Interviewer: The target is a DUF982 domain-containing protein: MKPDMFEEPVTILLGLGVPTEVKSVMHAYQILVDWRNRDDHARNLALKACRAALNGDIDAQTARAVFVAFAERHDLVAPKMDSLIAGSRGRNSDPHVR

The starting design is a 72-residue minibinder: SPIVDDMLPEFRETARPIDPSNRRALSKLLRLTVEVLVEEVAEANGRPYTPEEVESYYAQFDRAKEEIIRAA

The two are predicted to dock like this:
Amino acid sequence: MKPDMFEEPVTILLGLGVPTEVKSVMHAYQILVDWRNRDDHARNLALKACRAALNGDIDAQTARAVFVAFAERHDLVAPKMDSLIAGSRGRNSDPHVR
Amino acid sequence: SPIVDDMLPEFRETARPIDPSNRRALSKLLRLTVEVLVEEVAEANGRPYTPEEVESYYAQFDRAKEEIIRAA
Repeated sequence: MKPDMFEEPVTILLGLGVPTEVKSVMHAYQILVDWRNRDDHARNLALKACRAALNGDIDAQTARAVFVAFAERHDLVAPKMDSLIAGSRGRNSDPHVR
Repeated sequence: SPIVDDMLPEFRETARPIDPSNRRALSKLLRLTVEVLVEEVAEANGRPYTPEEVESYYAQFDRAKEEIIRAA
């Protein structure tokens, strides 16, 4: 059993609104490392929490909570609006379908 | 300090999804928050942080933690 796995994934929207499922502390850590604003307090807290969890200092679910707070702070948590947008196309996007 | 003023709301928001009865998880988050805070204050001030500063930060964030636990 990997102690860094989340009990439930966090789905976030990176960059162009592409959904990404974050399933572990390591995945969250890598997203935080790539975050452009290195002076961001929420990012720095989440990064420290993820490293603490990888070291076994805190559990993965606590690190998940910190990562979710970071993601919500930056409006990254995926809303249900994707299903509304996707539903506008029906079966496929081919305009020749009768 | 302006950094503390930013980090207190950040701590409250970060703690929100944690069960308020889970004192151990809240205390661990508090420690991590103070660790980030003291590092950022020391960098901004261009000097090492002091034990007095650390104790002051723990007192402020411990009060915020207890408010989370007490509040509905």

Where do they meet?

Designer: Binder helix 1 lies against the target's His41, Ala42, Leu45 and a helical stretch from Ala65 to Arg73. Helix 2 covers the target's helical face from His41 to Ala49, plus loop residues Asp57 and Ile58. All structures and outcomes here come from comparing computed models, not from measurement.

Interviewer: Call the best design so far the parent. How would D6Y fare against it?

Designer: Likely worse. Binder Asp6 rests against target His41, and with tyrosine no reliable complex emerges. The position may prefer a smaller or acidic side chain.

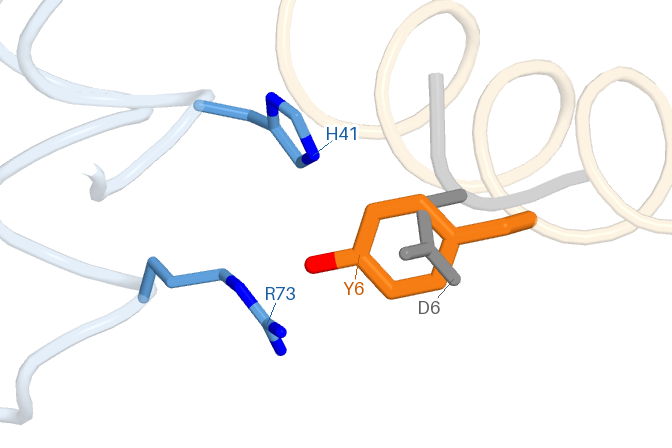
D6Y near target His41 and Arg73, with the old side chain gray, the new one orange and target residues blue. Here and below, any dashes link polar atoms that lie close in one sampled model; the description keeps to bonds found in a majority of the models.

Interviewer: Is I3T/M7Q harmful or helpful?

Designer: Harmful, the predictions say. Binder Met7 leans on target His41, which Ile3 grazes. Making both polar leaves the docking uncertain, perhaps by removing greasy cover from that ring, though neither swap is tested alone.

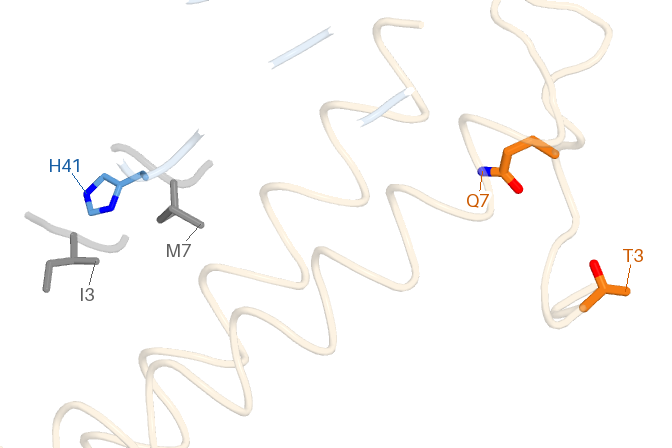
I3T/M7Q laid onto the parent's pose, beside target His41.

Interviewer: How does R16S compare with the parent?

Designer: It is predicted to fare about equally. Neither side chain keeps a contact with the target from this spot on helix 1. Arg16 stays.

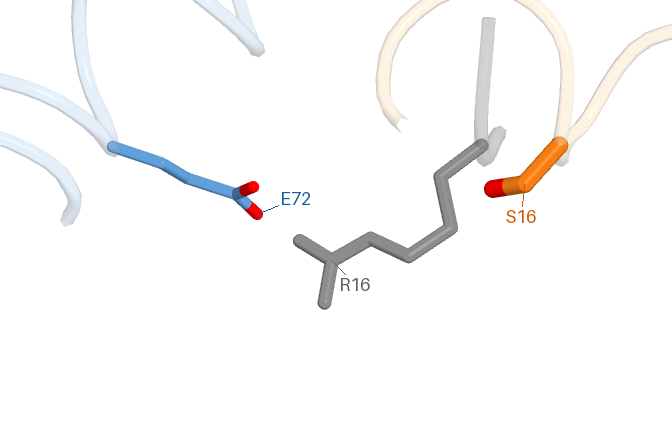
R16S with target Glu72.

Interviewer: Is D6N/E40Q likely to make the binder stickier?

Designer: No, it is predicted to be less sticky. In the parent, Asp6 touches target His41, while Glu40 hydrogen-bonds to His41 and Asn44. Turning both acids into amides gives no dependable pose, and either swap could be responsible.

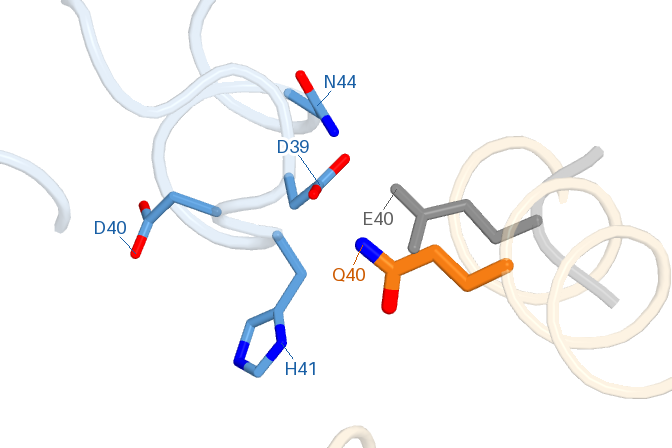
E40Q with target Asp39, Asp40, His41 and Asn44.

Interviewer: Were the binder to carry V36W, how would it fare?

Designer: Likely worse. Val36 on helix 2 nestles among target Asn44, Leu45 and Lys48. Tryptophan is probably too bulky there, and the binder finds no convincing placement.

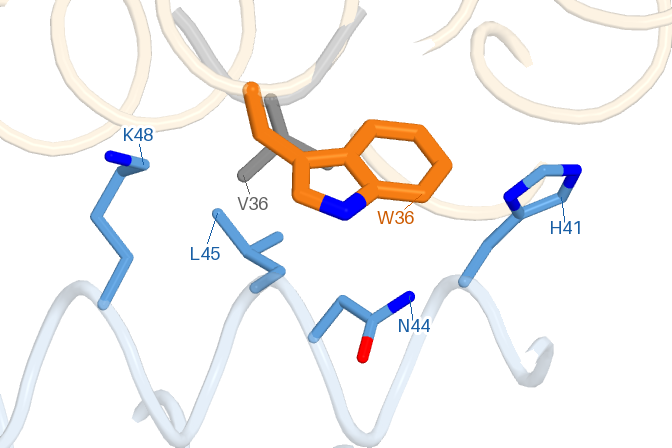
V36W laid onto the parent's pose, with target His41, Asn44, Leu45 and Lys48.

Interviewer: Does E10K/E39D help or harm?

Designer: It apparently harms, leaving the modelled complex uncertain. Binder Glu10 touches target Ala42 and pairs with Arg73, while binder Glu39 pairs with Lys48. Lysine may repel Arg73, and the shorter aspartate may fall short of Lys48, but this trial cannot separate them.

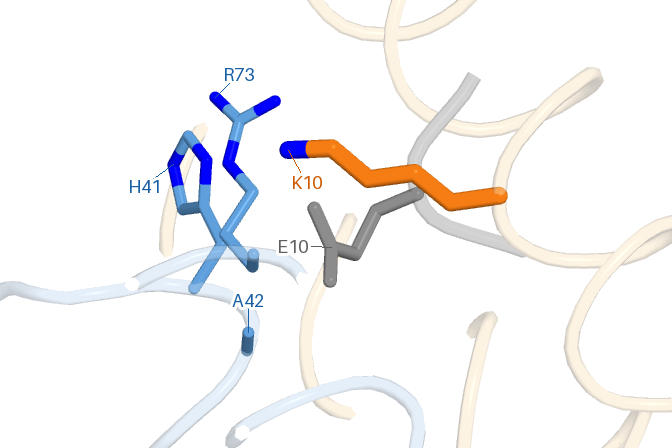
E10K with target His41, Ala42 and Arg73.

Interviewer: How does I3V do?

Designer: About equally, by prediction. Either side chain only brushes target His41, so trimming a carbon seems to cost little. Ile3 stays.

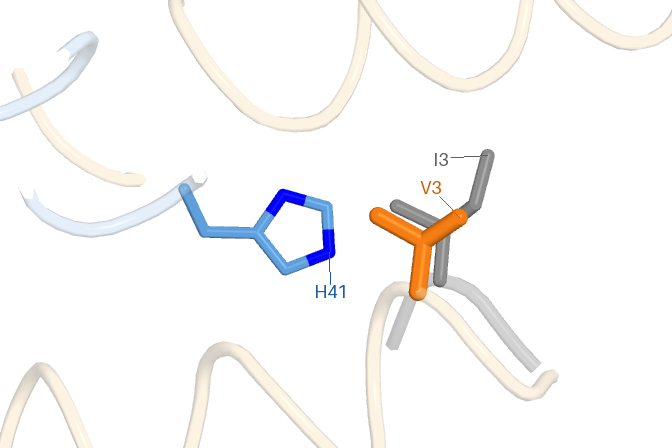
I3V beside target His41.

Interviewer: Would L32D make it stickier?

Designer: No, expect weaker binding. Binder Leu32 sits against target Lys48, Ala49 and Ile58. Aspartate yields no trustworthy pose, plausibly because burying a charge on that largely nonpolar surface is costly, even near a lysine.

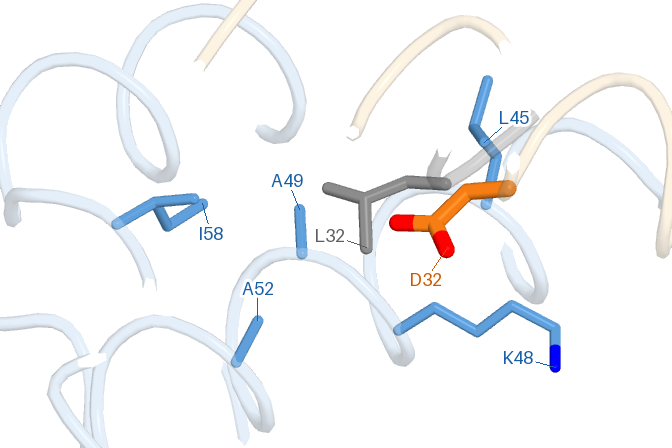
L32D with target Leu45, Lys48, Ala49, Ala52 and Ile58.

Interviewer: How would a binder carrying R31F/V36T fare?

Designer: Likely worse, with no clear docking. Phenylalanine cannot replace binder Arg31's salt bridge to target Asp57, and threonine brings a hydroxyl into Val36's seat by target Leu45. Either could hurt.

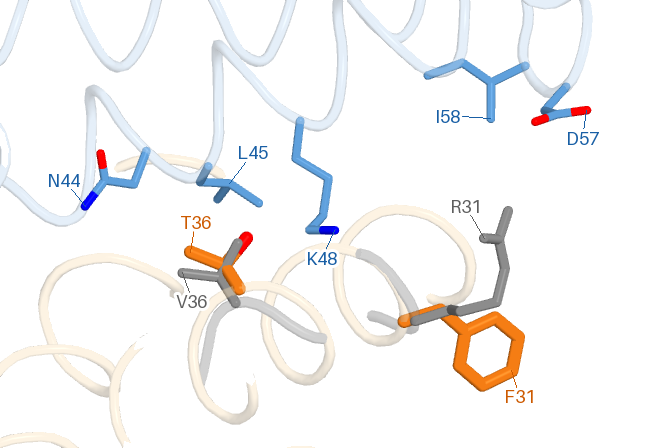
R31F/V36T with target Asn44, Leu45, Lys48, Asp57 and Ile58.

Interviewer: Is M7G/E10G harmful or helpful?

Designer: Harmful, it appears, as the modelled pose becomes unreliable. The binder loses side chains that meet target His41, Ala42 and Arg73, and glycines may also loosen helix 1. The starting design remains the parent.

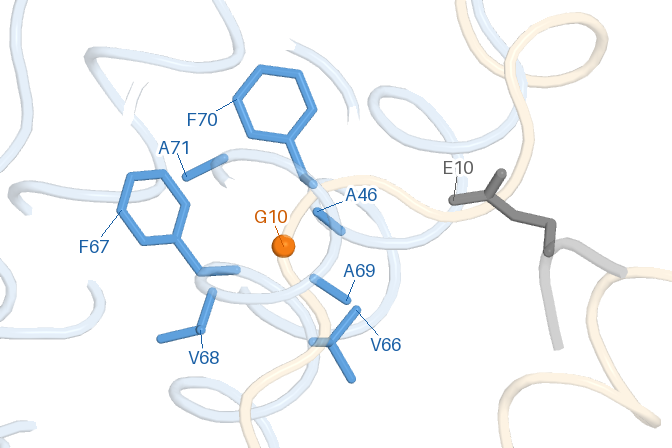
E10G laid onto the parent's pose, with target residues including Ala46, Val66, Ala69 and Phe70.

Interviewer: How does E10I compare?

Designer: It fares far better in the predictions and becomes the parent. Isoleucine gives up the salt bridge but lies against target His41, Ala42 and Arg73. Binder Glu13 now pairs with Arg73, and Ile3 settles onto His41. Position 10 seems to suit a nonpolar side chain, with charge pairing left to a neighbor.

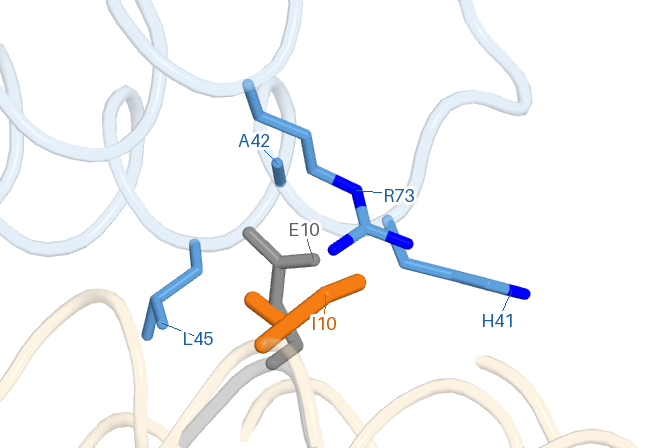
E10I with target His41, Ala42, Leu45 and Arg73.

Interviewer: Is P9E/E40A likely to make it stickier?

Designer: Yes, it is predicted to be stickier, and both swaps carry forward. Binder Glu9 grazes target Arg73, where proline had no lasting contact. Ala40 loses the hydrogen bonds to target His41 and Asn44. Binder Asp6 trades its packing on His41 for a salt bridge with Arg73, while binder Glu43 comes near the like-charged target Asp39. Removing proline may steady helix 1, but neither swap is isolated.

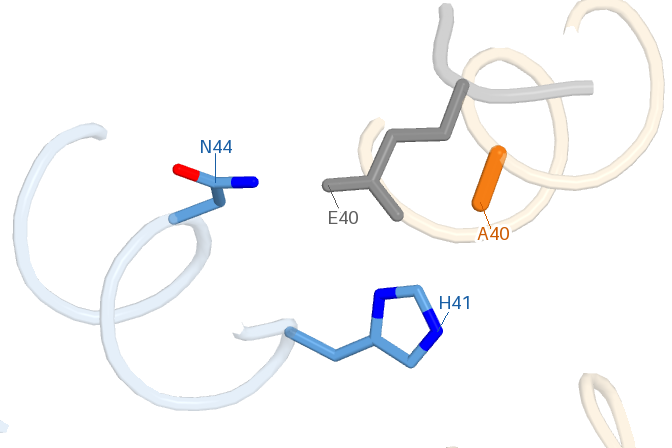
E40A with target His41 and Asn44.

Interviewer: Were it to carry E9Y, how would it fare?

Designer: Likely on par with the parent. Tyrosine also just skims target Arg73, and binder Glu13 loses its salt bridge there without evident cost. Glu9 stays, though its charge seems dispensable.

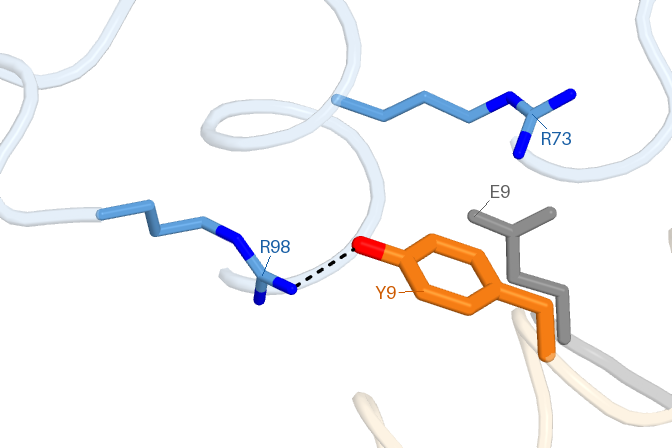
E9Y with target Arg73 and Arg98.

Interviewer: Does P17H help or harm?

Designer: It is predicted to help, and joins the parent. Binder Pro17 now only grazes target Ala65, whereas histidine covers Ala65, Val68 and Ala69 and hydrogen-bonds to Glu72. The ring probably fills unused surface, and losing proline may also benefit the helix.

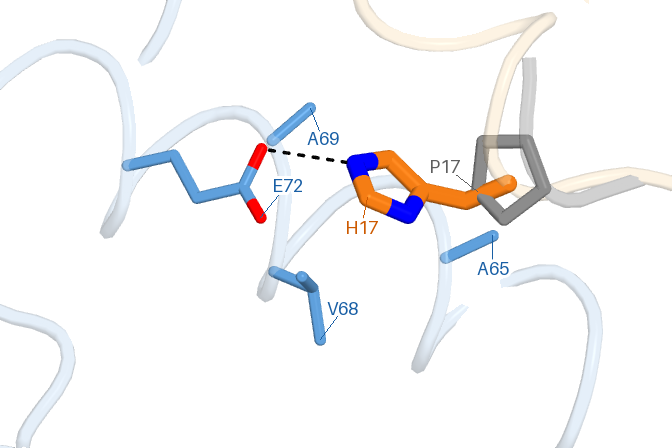
P17H with target Ala65, Val68, Ala69 and Glu72.

Interviewer: Briefly, how does H17Y/K28A do?

Designer: About equally in the models, so neither swap is kept. Tyrosine covers the same patch, touching target Glu72 without the hydrogen bond. Binder Lys28 bonds to the backbone of target Asp57 and rests on Ile58, while alanine merely brushes Ile58. Binder Ala25 and Leu29 gain contacts with target Thr62 and Leu45 respectively, as Ile3, Asp6 and Ile18 lose some of theirs. Gains and losses may cancel.

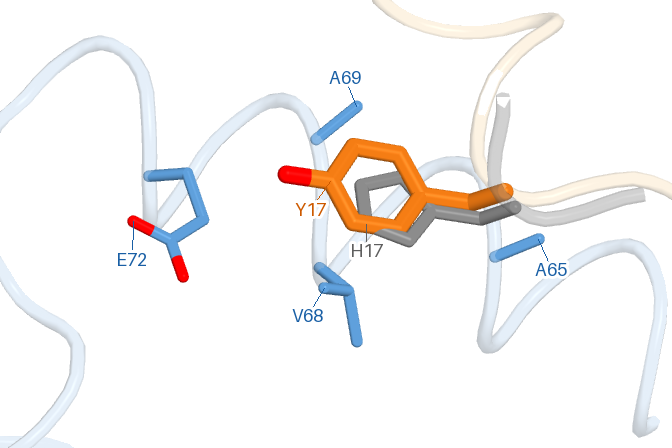
H17Y with target Ala65, Val68, Ala69 and Glu72.

Interviewer: Would D6E/S27E make it stickier?

Designer: No, predicted binding is about unchanged, and the parent stands. Binder Glu6 keeps the bridge to target Arg73 and touches His41 in place of hydrogen-bonding to it. Binder Glu9 also pairs with Arg73, while position 27 has no stable contact either way.

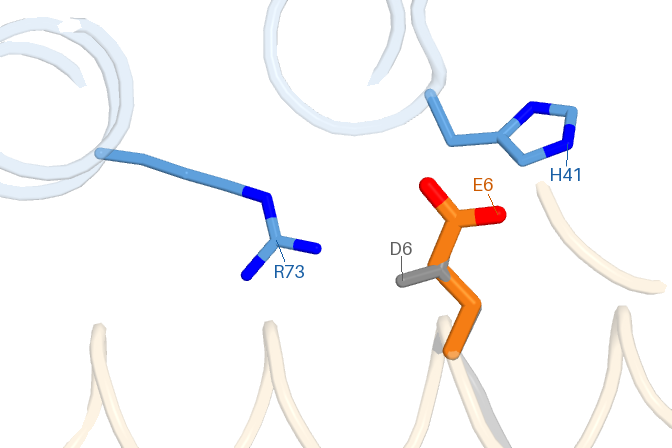
D6E with target His41 and Arg73.

Interviewer: How would it fare with T14K/R24Q?

Designer: Likely far worse, with no credible pose. Binder Thr14 fits against target Val66 and Ala69, whereas Arg24 holds no regular contact. I suspect that a long, charged lysine fits that nonpolar spot poorly, but the trial does not isolate it.

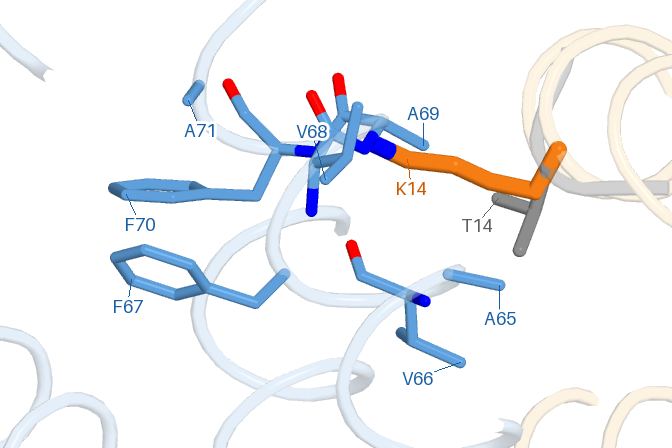
T14K laid onto the parent's pose, with target Ala65 through Ala71.

Interviewer: Is E35L harmful or helpful?

Designer: Neither, by prediction, so Glu35 stays. Leucine still lies along target Lys48 but cannot form the salt bridge. The binder shifts, its Leu29 reaching target Leu45 as its Ile3 loses packing on His41. Packing may matter more than charge here.

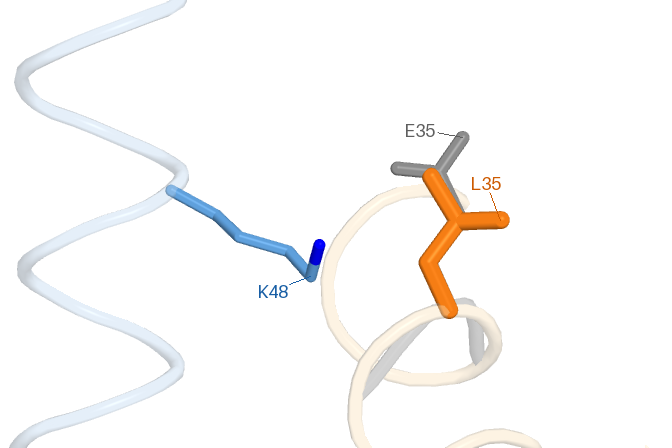
E35L beside target Lys48.

Interviewer: Which design is best overall?

Designer: The one carrying P9E/E10I/P17H/E40A, predicted to be far better than the start, with a confidently modelled interface: SPIVDDMLEIFRETARHIDPSNRRALSKLLRLTVEVLVEAVAEANGRPYTPEEVESYYAQFDRAKEEIIRAA

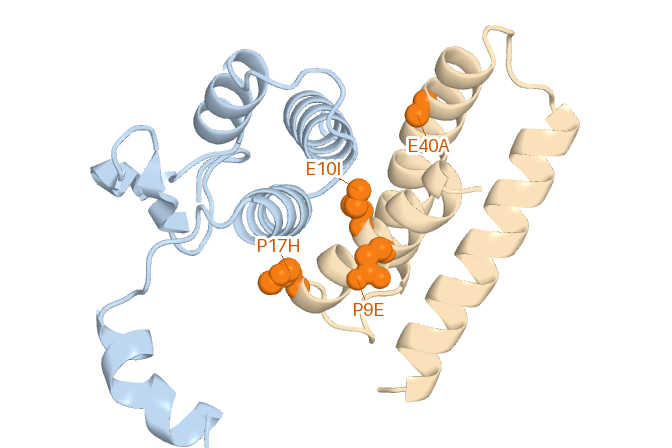
The final complex, with the target pale blue, the binder pale orange and side chains that differ from the start as orange spheres.

Interviewer: What does this target want from a binder?

Designer: On helix 1, the predictions favor nonpolar Ile10 against target His41, Ala42 and Arg73, with Ile3 and Met7 also covering His41. They favor an acid at binder position 6, within reach of Arg73, compact Thr14 against target Val66 and Ala69, and histidine or perhaps another aromatic ring at 17.

On helix 2, they favor aliphatic Leu32 and Val36 around target Lys48, and the best design keeps Glu39 paired with that lysine. Binder positions 9, 16, 27 and 35 appear more tolerant.

They argue against tyrosine at 6, aspartate at 32 and tryptophan at 36. Less certainly, since these come in paired swaps, they also disfavor lysine at 10 or 14 and glycine at 7 or 10.